# Designing an antibody Fv against the SWI3B SWIRM domain

The target was the SWIRM domain of SWI/SNF complex subunit SWI3B from Arabidopsis thaliana.

Target sequence: IHVPSYSSWFSWTDINDCEVRSLPEFFDSRSSSKNPKFYLYLRNSIIKQYRDDHPRKISFTDVRRTLVSDVVSIRRVFDFLDSWGLINYNSSASAKPL

Starting Fv, each chain numbered sequentially: VH: EVQLVQSGAEVKKPGASVKVSCKASGYPTPYFAIHWVRQAPGQGLEWIGYIITLIDEPTYARKFQGRVTMTADTSTSTVYMELSSLRSEDTAVYYCARRNYISVSTFAYWGQGTLVTVSS VL: DVQVTQSPSSLSASVGDRVTITCRSSQSLYPPFHGNGPSWYLHKPGKAPQLLIYEDDKRASGVPDRFSGSGSGTDFTLTISSLQPEDFATYYCQQMYIGSGTFGQGTKVEIK

Structure prediction before any mutation:
């Protein structure tokens, strides 16, 4: 599985500050249902599902079938992972996320 | 600066337990794994396992399963590794280590090491 | 379990020599989201290990260009193009796989 060089920060066991900056709702302690542990689970579950079916792209609907969580949280994490090429990456050149 | 500072040397008898601490500082987020690695005299580096600090979820190498326990105290940013039922073969320098958050595949930060001596 | 084997276990060399150390894993390792290949470390007694090479062929900060890594699949090499006095140490490769880190048994590089 290929990932873009600008996503080399990814770790199954760590959360990078770019994740905290992009998805602050999981790190601001405003909700007991949105926290770092839940984020780590959601992120890793989506990437693992994609990896298990590689090279087939994973859709938001595919993720919704396997993860029981609020739609907004799943969408936010899915779109973040897609933007960083951690899922659905095409080896063609793509713009680096902000 | 990123630092990992370990507790001091220990001398133990066979059958006892040892608990080594590793205090972390200088990190931009508190969400990381601390790995433990040891080196016995005349031997190579041996990976023991890791714990994710805020989640308190350890993973152990198969060889150490059942004898090692890792815990984290987030209030002090300290991770502990406890090895029980000590044998003379457990005499080693024990290191804690962490990945560079820029490069996630390697251990860029290491503690100074803790010598544990198991002698009868 | 993934096994990682280094070769040779020790070698004797002189300053200026070209040195090559090999690392073989028992199965092909594909880190899901990293480049292929192992990390390489230098270790001297009484000091913590020092990262030399990561993601197969990338030098860590401050590592001289005489150190290079290469390889693919299950076979990887560390090369020191011109051995310096400070390079006499033990070298380890490490493979990361599904949250585990396996080290080779080490290669001791000694002065001839």
């Amino acid at each position: 599985i290929h990932v873009p060089s600008y996503s080399s920060w990814f770790s199954w066991t760590d959360i990078n500050d770019c994740e905290v900056r992009s998805l602050p709702e999981f790190f601001d302690s405003r909700s007991s249902s949105k926290n770092p542990k839940f984020y780590l689970y959601l992120r890793n579950s989506i990437i693992k599902q994609y990896r298990d079916d590689h090279p087939r792209k994973i859709s938001f609907t595919d993720v919704r079938r396997t993860l029981v969580s609020d739609v907004v949280s799943i969408r936010r994490v899915f779109d973040f992972l897609d933007s960083w090429g951690l899922i659905n990456y095409n080896s063609s050149a793509s713009a680096k996320p902000l | 600066e990123v630092q990992l500072v370990q507790s001091g040397a220990e001398v133990k008898k066979p059958g006892a337990s040892v608990k080594v601490s590793c205090k972390a500082s200088g990190y931009p987020t508190p969400y990381f794994a601390i790995h433990w690695v040891r080196q016995a005299p005349g031997q190579g580096l041996e990976w023991i396992g890791y714990i994710i600090t805020l989640i308190d979820e350890p993973t152990y190498a198969r060889k150490f399963q059942g004898r090692v326990t890792m815990t984290a105290d987030t209030s002090t940013s300290t991770v502990y590794m406890e090895l029980s039922s000590l044998r003379s073969e457990d005499t080693a320098v024990y290191y804690c280590a962490r990945r560079n958050y820029i490069s996630v595949s390697t251990f860029a930060y290491w503690g100074q090491g803790t010598l544990v001596t198991v002698s009868s | 379990d993934v096994q990682v084997t280094q070769s040779p276990s020790s070698l004797s060399a002189s300053v200026g020599d070209r040195v090559t150390i090999t690392c073989r894993s028992s199965q092909s390792l594909y880190p899901p989201f990293h480049g292929n290949g192992p990390s390489w470390y230098l270790h001297k007694p009484g000091k913590a290990p020092q990262l030399l090479i990561y993601e197969d062929d990338k030098r860590a900060s401050g590592v001289p260009d005489r150190f290079s890594g290469s390889g693919s699949g299950t076979d990887f090499t560390l090369t020191i193009s011109s051995l310096q006095p400070e390079d006499f140490a033990t070298y380890y490769c490490q493979q990361m796989y599904i949250g585990s880190g396996t080290f080779g048994q080490g290669t001791k590089v000694e002065i001839k």

All structures and outcomes here were computational predictions, not laboratory measurements.

## 1. H:I52A

H:I52A shortened a CDR-H2 isoleucine that rested against T13 (H: and L: mark the binder's heavy and light chains; target residues have no prefix). Predicted affinity turned out about the same, so the starting Fv remained the working design. The variant could not be placed reliably on the target, leaving no contacts to explain the result.

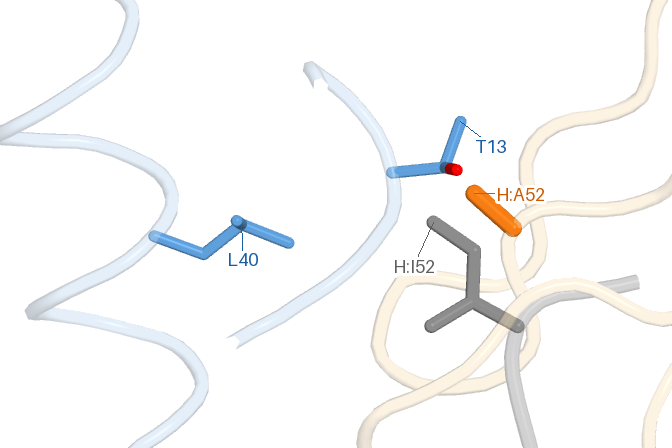
H:I52A beside target T13 and L40, with the old side chain gray, the new one orange and target residues blue. Only one of the repeated predictions is pictured each time, with dashes for its possible hydrogen bonds; a bond that most other predictions lack is treated as absent in the text.

## 2. H:A33T/H:I55N/L:F33I

Originally, the H:A33 backbone hydrogen-bonded to D14, H:I55 touched K37 and L40, and L:F33 lay against V3, F10, W12, I47 and L86. Relative to the working design, the three mutations kept predicted affinity near baseline and were not retained.

H:T33 added hydrogen bonds to T13 and D14, H:N55 kept only K37, and L:I33 touched V3, F10, W12 and R51. Polar gains may have offset lost packing, but the individual effects could not be separated.

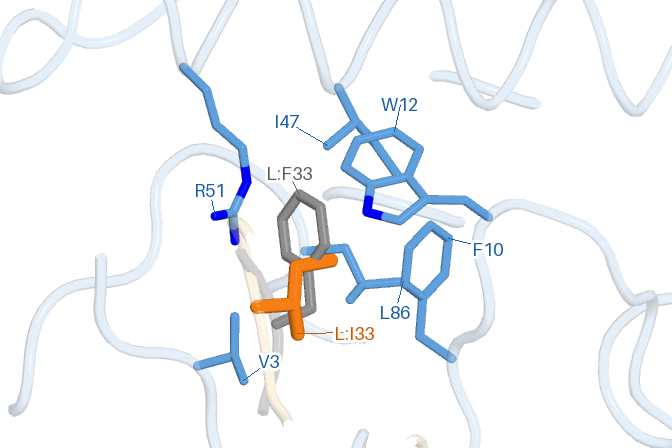
L:F33I with target V3, F10, W12, I47, R51 and L86.

## 3. H:A33L

H:A33L enlarged the CDR-H1 alanine whose backbone bonded to D14. This variant was predicted to bind worse and was dropped. No dependable pose emerged. Since threonine had been tolerated here, albeit alongside other mutations, leucine may have been too bulky or too nonpolar for the site.

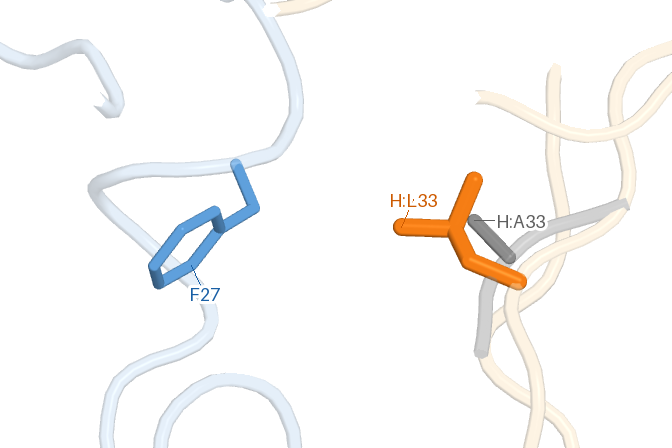
H:A33L near target F27, with the old binder overlaid on the new pose.

## 4. H:Y31N

H:Y31N replaced a CDR-H1 tyrosine that packed against I15, V20, F27 and P36 and shared a backbone hydrogen bond with I15. Computed affinity came out lower, and the tyrosine stayed. The new pose was uncertain, but a small polar amide would probably cover this hydrophobic patch poorly.

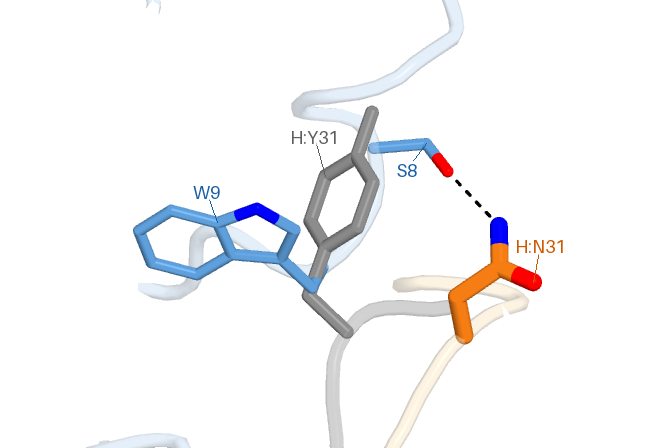
H:Y31N near target S8 and W9, with the old binder overlaid on the new pose.

## 5. H:P30E

H:P30E changed a CDR-H1 proline that had no consistent contact with the target. Compared with the working design, it raised predicted affinity greatly and was carried forward.

The glutamate made no consistent contact either. Elsewhere, H:R99 gained a salt bridge with D14 and L:P32 reached V3, while H:T29 let go of I15 and D17. Proline restricts backbone geometry, so its removal may have let the loop settle more favorably, although the added charge could also have mattered.

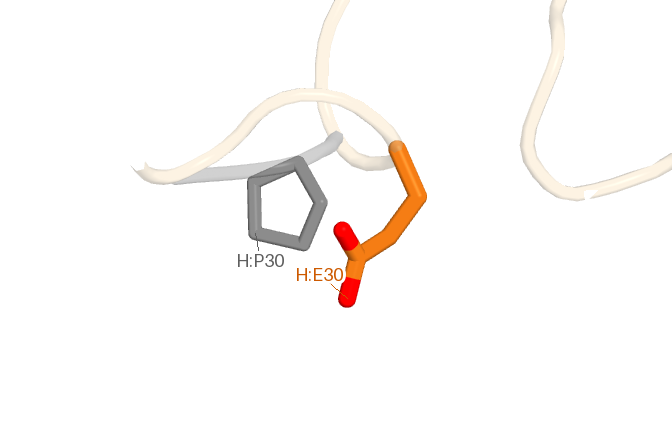
H:P30E, with no target residue close enough to draw.

## 6. L:E55Q

L:E55Q removed the charge from a CDR-L2 glutamate that grazed S8. The variant brought no real gain or loss in predicted binding and was set aside. Glutamine grazed S8 too, while H:R99 traded its hydrogen bond to S11 for one to the W9 backbone. The charge apparently mattered little at this stage.

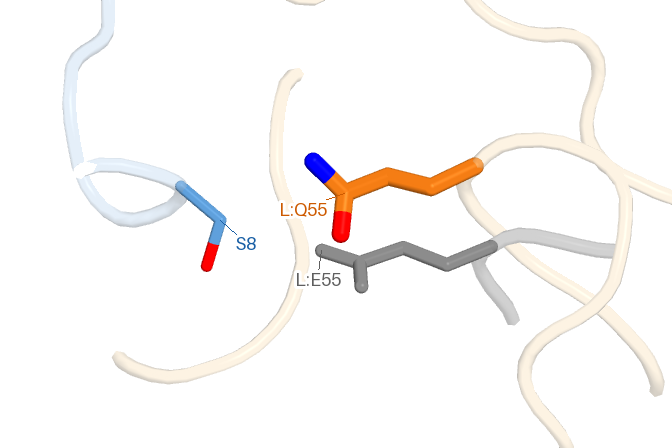
L:E55Q beside target S8.

## 7. H:I55Y/L:F33D/L:G99T

Before these mutations, H:I55 touched K37 and L40, L:F33 contacted V3, F10, W12, I47, R51 and L86, and L:G99 had no stable partner. Predicted affinity fell, and none of the three was kept.

H:Y55 retained its neighbors and added Y41, while L:T99 remained unengaged. L:D33 formed a salt bridge with R51 but gave up all the phenylalanine's packing. That loss was a plausible cause, given the earlier tolerance of hydrophobic isoleucine, but no variant isolated it.

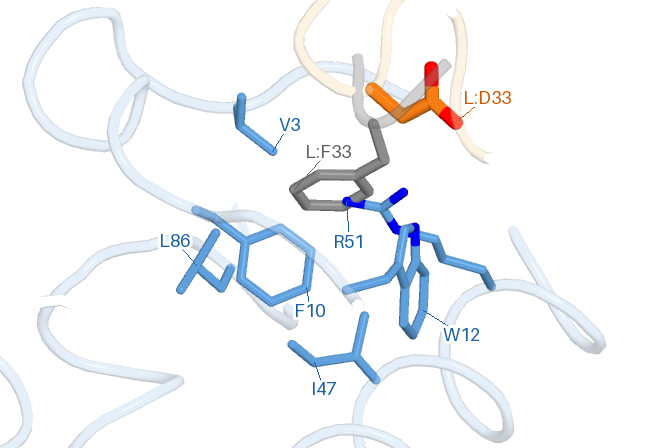
L:F33D with target V3, F10, W12, I47, R51 and L86.

## 8. L:N36Y

L:N36Y put a large aromatic ring where a CDR-L1 asparagine brushed S8. Against the working design, it lowered modelled affinity and was discarded.

The tyrosine hydrogen-bonded to target H2 and packed against it and K96. H:Y27 also engaged D17, while L:F33 lost W12. Accommodating the ring may have disturbed nearby packing, but the contacts, mostly gains, did not clearly explain the decline.

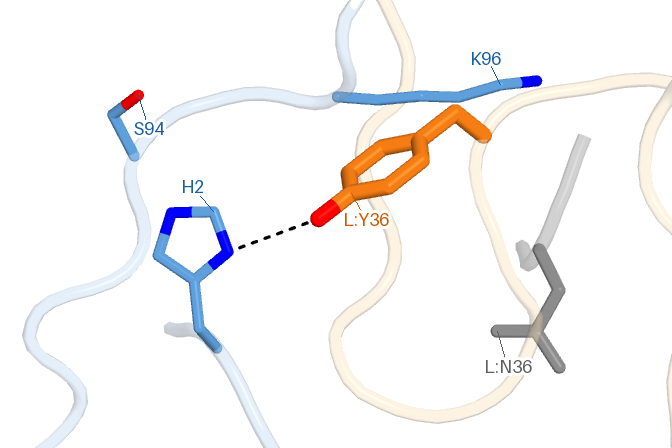
L:N36Y near target H2, S94 and K96, with the old binder overlaid on the new pose.

## 9. H:F32Y/H:Y101N/L:N36T

Here H:F32 had rested on D14, the H:Y101 backbone had bonded to N16, and L:N36 had skimmed S8. This variant was a keeper: it was predicted to bind better and became the working design.

H:Y32 stayed on D14, H:N101 kept the backbone bond and added a hydrogen bond to D17, and L:T36 had no regular contact. The backbones of H:I102 and H:V104 gained bonds to S8, and H:L54 reached L40. Better seating of CDR-H3 may have helped, though credit belonged to the mutations jointly.

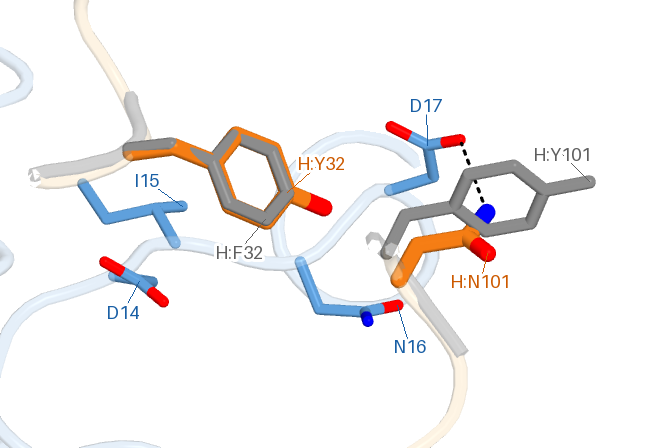
H:F32Y/H:Y101N with target D14, I15, N16 and D17.

## 10. L:I98D

L:I98D placed a charge where a CDR-L3 isoleucine leaned on W12. Expected affinity was essentially unchanged, and the working design stood. Aspartate made no lasting contact, and the new CDR-H3 bonds to S8 disappeared, while L:F33 and L:H34 gained packing there. The isoleucine's contact seemed dispensable, or was compensated.

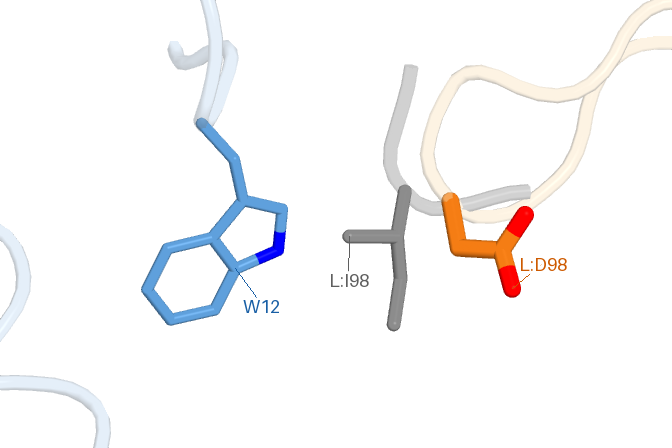
L:I98D beside target W12.

## 11. H:Y31W

H:Y31W enlarged the ring lying on I15, V20, F27 and P36. With the working design as the baseline, it reduced predicted affinity and was not adopted.

Tryptophan preserved those contacts and the backbone bond to I15. However, H:L54 lost K37 and L40, and H:V104 lost its backbone bond to S8. The larger ring may have fitted at its neighbors' expense. Together with H:Y31N, this suggested a site suited to tyrosine's size.

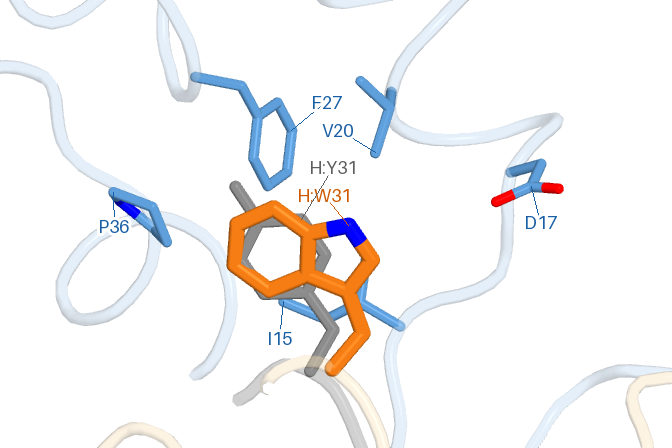
H:Y31W with target I15, D17, V20, F27 and P36.

## 12. H:Y32H/H:R99A/H:V104S

In the working design, H:Y32 touched D14, H:R99 bonded to S11 and formed a salt bridge with D14, and H:V104 paired backbones with S8 and touched S11. The variant was rejected because its predicted binding was weaker.

H:H32 added a hydrogen bond to D14 and H:S104 added one to the F10 backbone, but H:A99 scarcely reached D14. The new bonds perhaps failed to replace the arginine's interactions, though any of the mutations could have contributed.

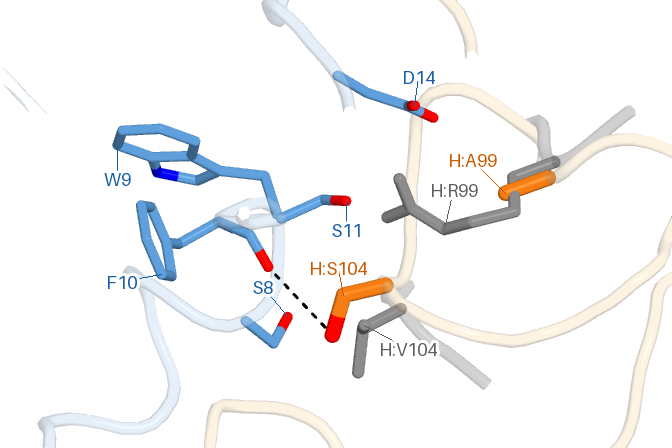
H:R99A/H:V104S with target S8, W9, F10, S11 and D14.

## 13. L:G99D

L:G99D gave an acidic side chain to a CDR-L3 glycine that only just reached T13. Computed affinity turned out slightly higher, and this became the working design. Aspartate found no stable partner, while L:P32 gained target H2 and L:I98 lost W12. These contacts did not explain the small gain.

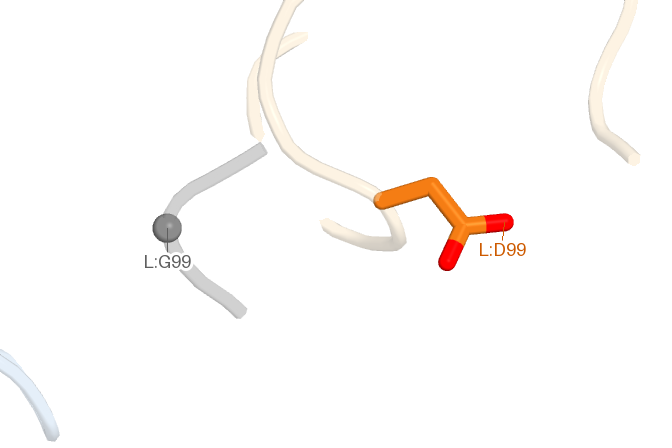
L:G99D, with the old binder overlaid on the new pose and no target residue close enough to draw.

## 14. H:S103Y/H:V104D/L:E55N

All three original residues met S8: H:S103 lightly, H:V104 through a backbone hydrogen bond, and L:E55 by now through a hydrogen bond too. H:V104 also packed against W9, F10 and S11. Relative to the working design, the mutations lowered predicted affinity sharply and were discarded.

The pose shifted. H:Y103 lay against S8, L:N55 disengaged, and H:Y31 lost F27 and P36. H:D104 hydrogen-bonded to S11 but lost S8, W9 and F10, and sat close to the negatively charged D14. Repulsion and lost hydrophobic packing were likely contributors, although H:V104D was never tested alone.

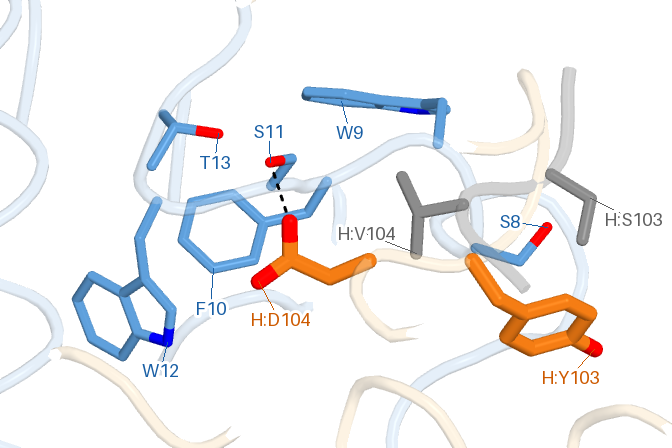
H:S103Y/H:V104D with target S8, W9, F10, S11, W12 and T13.

## 15. L:P31L

L:P31L replaced a CDR-L1 proline with no persistent target contact. The variant offered neither gain nor loss in predicted binding and was not kept. Leucine also stayed unengaged, while L:P32 exchanged target H2 for I1, V3 and R51. This loop seemed able to rearrange at little cost.

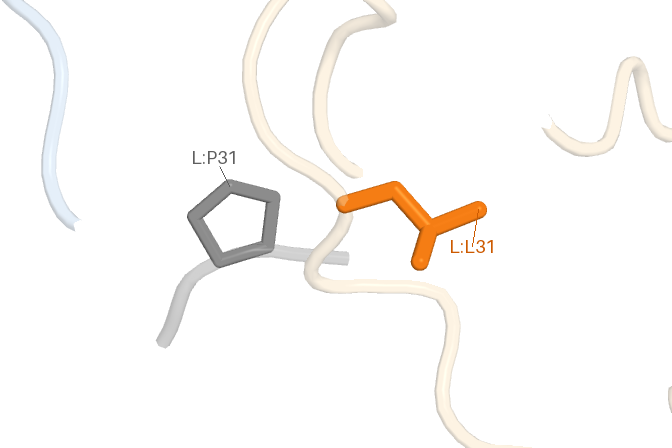
L:P31L, with the old binder overlaid on the new pose and no target residue close enough to draw.

## The resulting design and the target's preferences

The best design was variant 13, carrying H:P30E/H:F32Y/H:Y101N/L:N36T/L:G99D. It was predicted to bind far better than the starting Fv, with a confidently modelled interface.

Final sequence: VH: EVQLVQSGAEVKKPGASVKVSCKASGYPTEYYAIHWVRQAPGQGLEWIGYIITLIDEPTYARKFQGRVTMTADTSTSTVYMELSSLRSEDTAVYYCARRNNISVSTFAYWGQGTLVTVSS VL: DVQVTQSPSSLSASVGDRVTITCRSSQSLYPPFHGTGPSWYLHKPGKAPQLLIYEDDKRASGVPDRFSGSGSGTDFTLTISSLQPEDFATYYCQQMYIDSGTFGQGTKVEIK

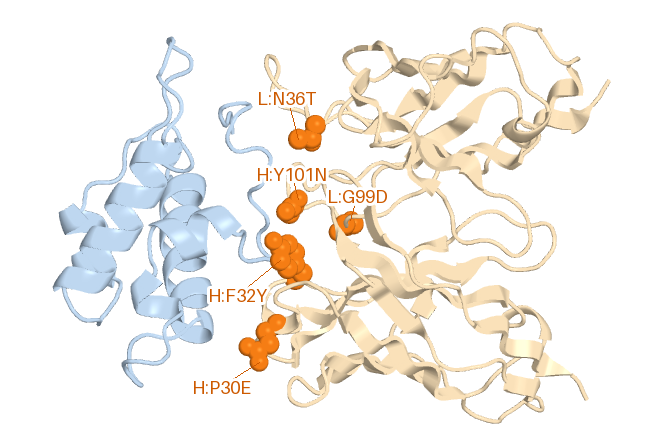
The whole final complex, with the target pale blue, the binder pale orange and side chains that differ from the start as orange spheres.

The predictions favored an interface carried mainly by the heavy chain. CDR-H1 supplied tyrosine at H:31 for the I15, V20, F27 and P36 patch, an aromatic ring at H:32 against D14, and a small residue at H:33. In CDR-H2, H:Y50 and H:I52 covered T13, while hydrophobic H:L54 and H:I55 met the surface around K37. CDR-H3 bonded through its backbone to S8, W9 and N16, with nonpolar valine at H:104 against W9 and F10. The light chain added contacts with target H2, S5 and S8.

The predictions also favored glutamate over proline at H:30, the largest gain despite its lack of direct contact. More tentatively, they supported keeping arginine at H:99 and a hydrophobic residue at L:33, although that evidence came from combined mutations and neither was among the final design's consistent contacts.

They disfavored asparagine or tryptophan at H:31, leucine at H:33, tyrosine at L:36 and, probably, an acid at H:104 near D14. Extra hydrogen bonds did not reliably improve predicted binding when existing packing or charge pairing was lost.